Biochemist: The target is a cyclophilin-like protein from Bacillales: MIPIHIIVGGSTFTATLNNNETTQALIAQFPMTIQMKELNGLEKYNDLPEELPAASTERPETIHAGEIMSWSGNTLVLFYQTFSNSYGGYVLLGSVDDPSNLAATLGSGHVQVTWSLAE

The starting nanobody, numbered sequentially along its chain, is: QVQLQESGGGLVQAGGSLRLSCAVSGSISSIGVMDWYRQAPGKQRELVASLLGRSSTNYADSVKGRFTITRDNAKNTVYLQMNSLKPEDTAVYYCHAIPKWFRLPRGEGEYWGQGTQVTVSS

Structural biologist: Every structure and effect here is a prediction, and none rests on a binding measurement.

Biochemist: What does I98F do in the binder's CDR3?

Structural biologist: Predicted binding is stronger. I98 lies against the target's W71 and Y87, whereas F98 settles against the target loop at Y87, G88 and G89. Glycines leave backbone exposed, which probably suits a flat ring. The binder's P99 gains a backbone hydrogen bond to target Y87, and its K100 gives up a salt bridge with target D47 while coming to rest against W71. This variant becomes the parent.

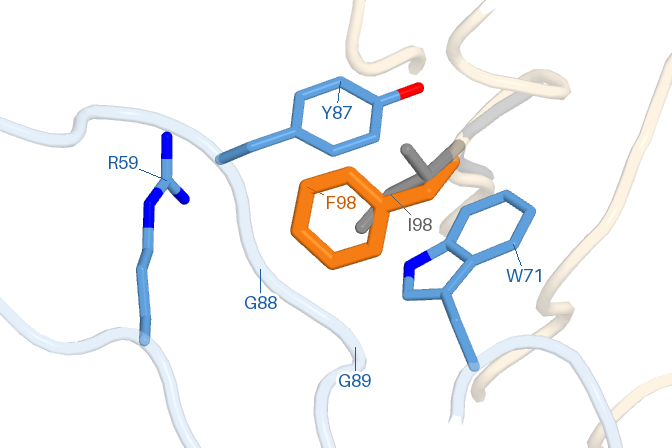
I98F near target R59, W71 and Y87 to G89, with the old side chain gray, the new one orange and target residues blue. Only one of the repeated predictions is pictured each time, with dashes for its possible hydrogen bonds; the description keeps to bonds found in a majority of the models.

Biochemist: And V33I, in CDR1?

Structural biologist: It is predicted to be very harmful. V33 touches the target's W71, and I33 reaches S72 and G89 as well. The added contacts don't explain the loss, though the longer side chain may crowd a snug site. Valine stays.

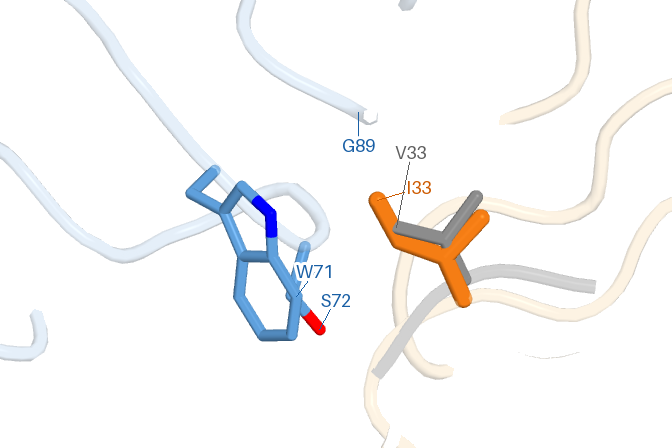
V33I with target W71, S72 and G89.

Biochemist: How about N58V, in CDR2?

Structural biologist: Predicted binding is improved. N58 meets only the target's A55, while V58 spreads across the target loop at A54, A55 and S56. A nonpolar side chain plausibly suits those alanines better than an amide does. The gain comes even though the binder's S56 loses a hydrogen bond to target E51. The parent now carries I98F+N58V.

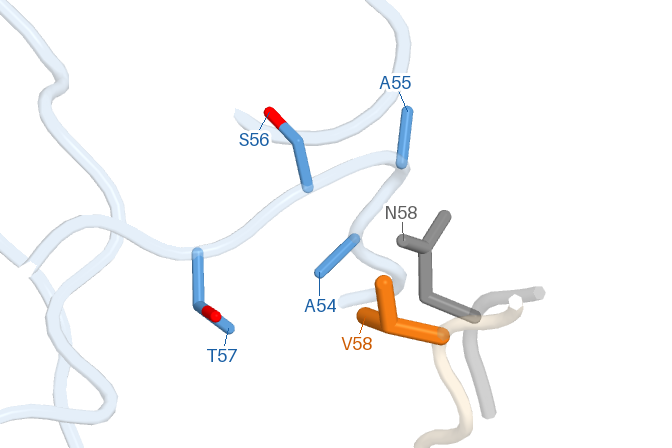
N58V beside target A54, A55, S56 and T57.

Biochemist: What happens with V58I?

Structural biologist: Predicted binding is essentially unchanged. Isoleucine covers the same target residues, A54 to S56, so its extra carbon seems to fit without adding anything. The parent keeps valine.

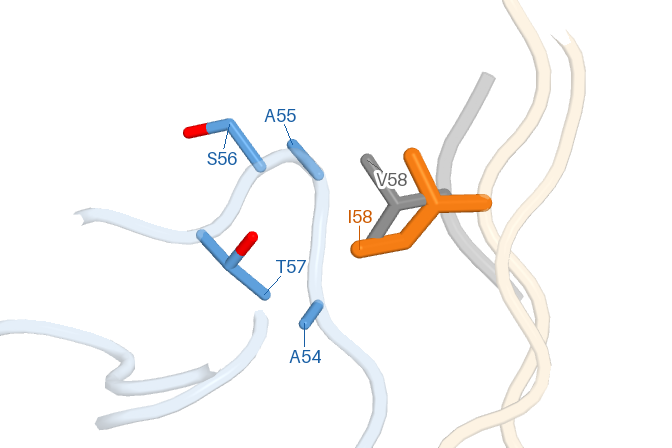
V58I beside target A54, A55, S56 and T57.

Biochemist: What about R103Q, in CDR3?

Structural biologist: That is predicted to be harmless. In the starting design R103 forms a salt bridge with target E43, among other contacts, but in the parent it only leans on target L39. Q103 makes no lasting contact, so the arginine appears dispensable by this stage. With nothing gained, the parent stands.

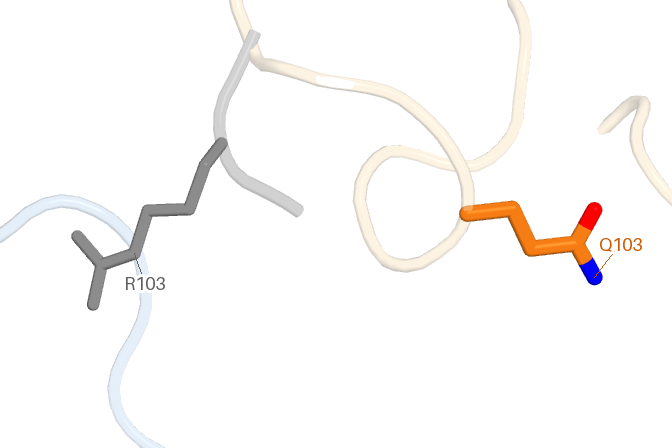
R103Q, with the old binder laid onto the new pose and no target residue near enough to draw.

Biochemist: Take G32S+R54L, in CDR1 and CDR2.

Structural biologist: Predicted binding is much weaker. The binder's position 32 keeps its backbone hydrogen bond to target S72, and position 54 keeps its own to target E51. The new serine also presses against target W71, where there may be little room, and leucine removes a positive charge near an acidic residue. Either could matter, but the pair doesn't separate them. Neither is kept.

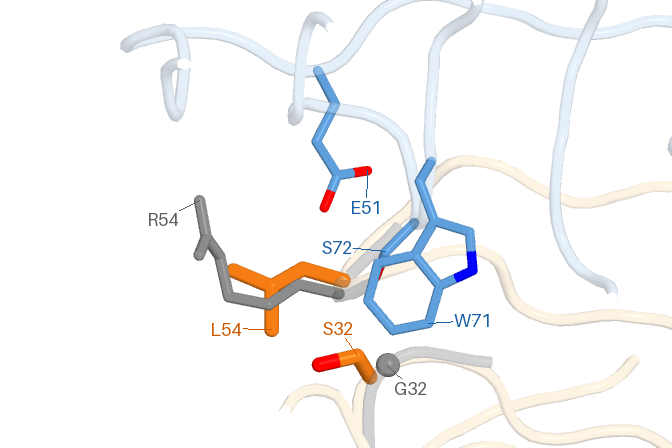
G32S+R54L with target E51, W71 and S72.

Biochemist: Does R106T in CDR3 make a difference?

Structural biologist: Predicted binding stays about level. Arginine and threonine both just graze the target's S86. The binder's P105 gains a backbone hydrogen bond with that serine, to no evident benefit, and the parent is retained.

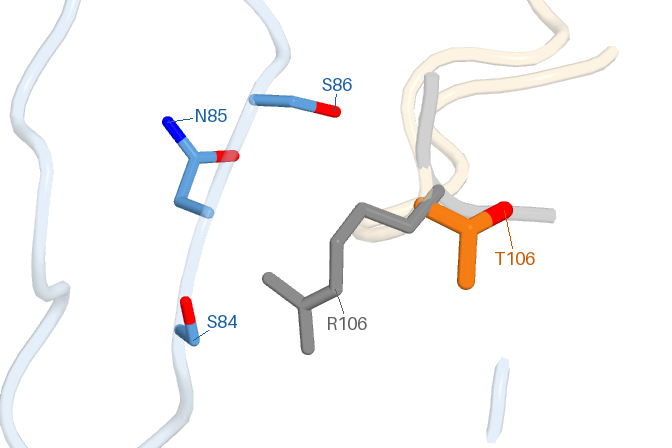
R106T near target S84, N85 and S86.

Biochemist: And removing a side chain altogether, with R103G?

Structural biologist: This too is predicted to be harmless, and it isn't carried forward. The contact with target L39 disappears and glycine supplies no steady replacement. As with glutamine, that suggests the parent depends little on this side chain.

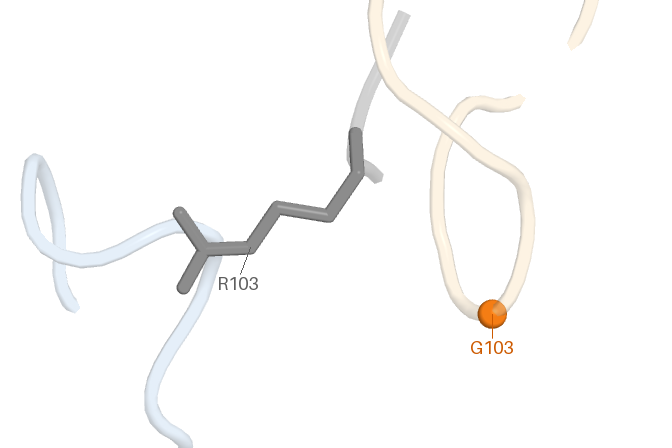
R103G, with the old binder laid onto the new pose and no target residue within drawing range.

Biochemist: What of its neighbor, with F102P?

Structural biologist: There is no real change in predicted binding. F102 rests against the target's L39 and Y45, while proline only brushes L39. That hydrophobic contact apparently contributes little, and the parent stays as it is.

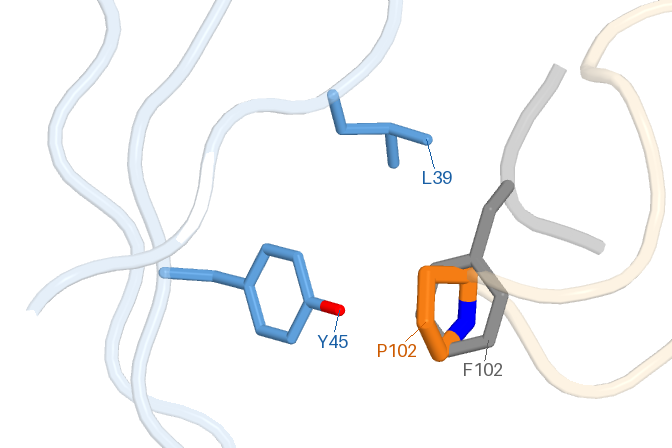
F102P with target L39 and Y45.

Biochemist: How does F102I+R106L fare?

Structural biologist: The pair is predicted to be neutral. I102 exchanges the ring's contacts with target L39 and Y45 for a backbone hydrogen bond to Y87, and L106 skims target S86 just as arginine does. This stretch of CDR3 seems permissive, but neither mutation is adopted.

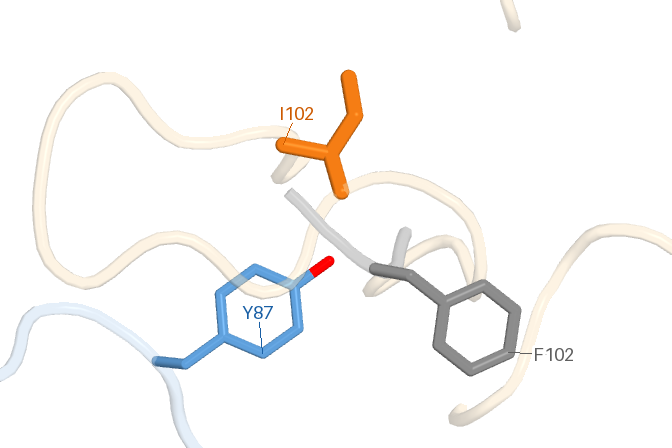
F102I near target Y87, with the old binder laid onto the new pose.

Biochemist: Next is V58E+R103Y.

Structural biologist: Predicted binding is sharply reduced, and the parent is kept. V58 sits against target A54 to S56 and R103 against target L39, but the variant can't be placed reliably, so its contacts are unknown. I suspect the glutamate, since it brings charge to a largely nonpolar patch and position 103 tolerates other mutations. Still, tyrosine there isn't examined alone.

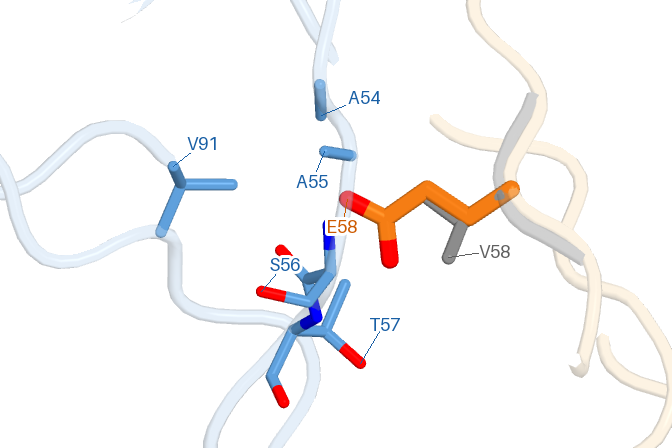
V58E near target A54 to T57 and V91, with the variant laid onto the earlier design's pose.

Biochemist: What comes of P99T+W101R, in CDR3?

Structural biologist: Together they are predicted to be helpful. T99 keeps proline's backbone hydrogen bond to target Y87 and adds another hydrogen bond to that residue, something proline's side chain cannot do. W101 only grazes target L39 and Y87, and R101 is similarly marginal, also brushing T75. The threonine's bond is a plausible cause, but neither mutation is isolated. Both join the parent.

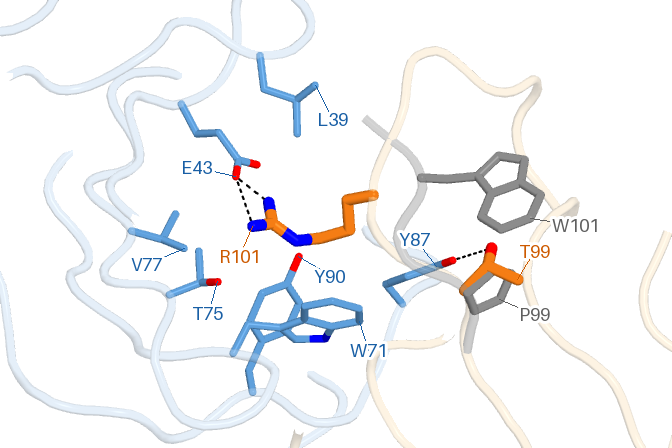
P99T+W101R with target residues including L39, W71, T75 and Y87.

Biochemist: Back in the binder's CDR2, what does S56D do?

Structural biologist: Predicted binding is far weaker. The parent's serine hydrogen-bonds through its backbone to target E51, and also bonds to the backbone of target L52. The variant has no trustworthy pose to inspect. Aspartate might be repelled by E51, and it cannot donate a hydrogen bond as the hydroxyl can. Serine stays.

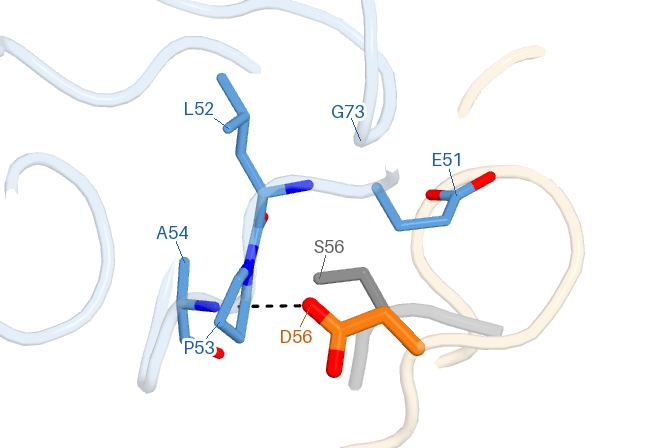
Binder mutation S56D near target E51 to A54 and G73.

Biochemist: And S56L+K100Y, spanning CDR2 and CDR3?

Structural biologist: Predicted binding is reduced. L56 keeps the backbone bond to target E51 but loses the bond to target L52, and the binder's V58 slips off target A55. Y100 lies against target W71 as lysine does. New backbone hydrogen bonds between binder G53 and target S72 don't compensate. A need for the serine hydroxyl would fit both this result and S56D, though K100Y may contribute. The parent stands.

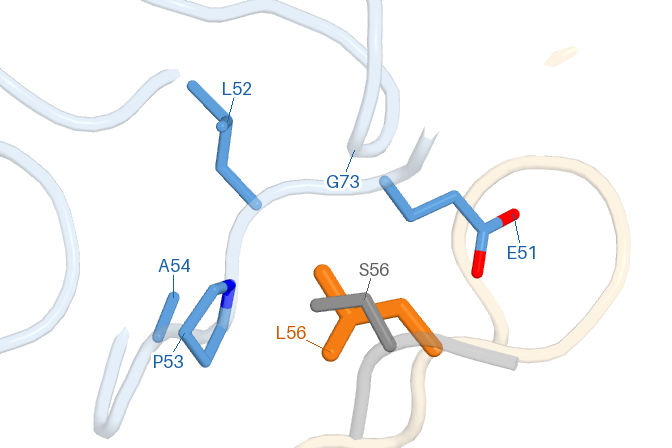
Binder mutation S56L near target E51 to A54 and G73.

Biochemist: What is the effect of G32L, in CDR1?

Structural biologist: It is predicted to be strongly harmful, so glycine stays. L32 retains the backbone bond to target S72 and pushes against W71. Meanwhile CDR3 contacts give way: the binder's F98 leaves target R59, its T99 loses the backbone bond to Y87, and its K100 leaves W71, bonding to Y87 instead. A side chain here probably disturbs the fit around W71, which could also account for G32S+R54L.

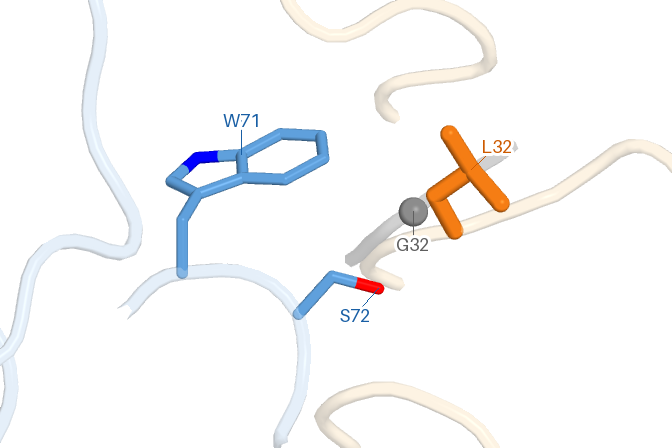
G32L with target W71 and S72.

Biochemist: How about L52V, in the binder's CDR2?

Structural biologist: Predicted binding is weaker, and leucine is retained. It spans the target's T57 and S72, whereas the shorter valine touches A54 and S72. The binder's S56 also loses its bonds to target E51 and L52, bonding to the A54 backbone instead. Leucine's reach may hold CDR2 where that serine can engage.

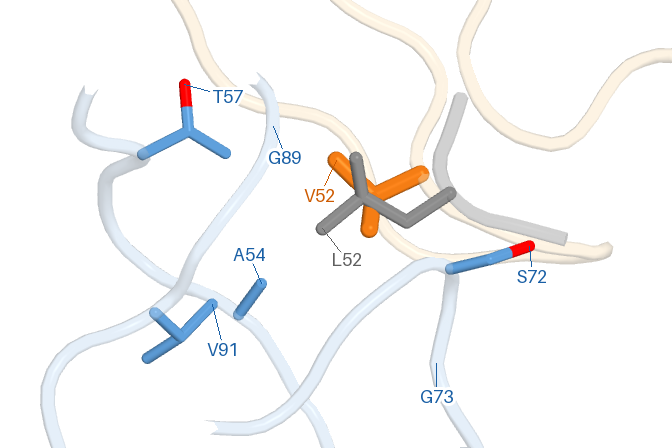
Binder mutation L52V with target residues including A54, T57 and S72.

Biochemist: Which design is best overall?

Structural biologist: The one carrying N58V+I98F+P99T+W101R. Its predicted binding is much stronger than the starting nanobody's, and its interface is modelled with confidence.

Its sequence is: QVQLQESGGGLVQAGGSLRLSCAVSGSISSIGVMDWYRQAPGKQRELVASLLGRSSTVYADSVKGRFTITRDNAKNTVYLQMNSLKPEDTAVYYCHAFTKRFRLPRGEGEYWGQGTQVTVSS

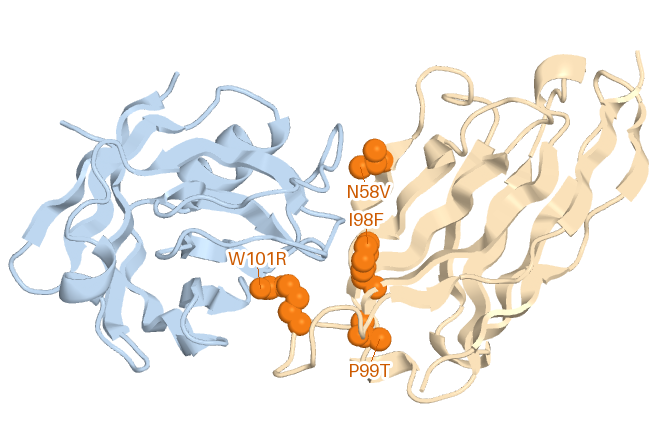
The final complex, with the target pale blue, the binder pale orange and side chains that differ from the start as orange spheres.

Biochemist: So what does this target want from a binder?

Structural biologist: The predictions favor a close fit around the target's W71 and S72, with glycine at binder position 32 and valine at 33. In CDR2 they favor leucine at 52, serine at 56 within the stretch that hydrogen-bonds to target E51, and valine or isoleucine at 58 against the target's alanines.

In CDR3 they favor phenylalanine at 98 against target Y87 and G88, and threonine at 99 bonding to Y87, judged only together with arginine at 101. The binder's K100 against target W71 and its E110 salt bridge with target R59 are also part of the modelled interface, though neither is varied alone. Binder positions 102, 103 and 106 seem to matter little.

The predictions argue against added bulk at binder positions 32 and 33, a shorter side chain at 52, and acidic residues at 56 and probably 58.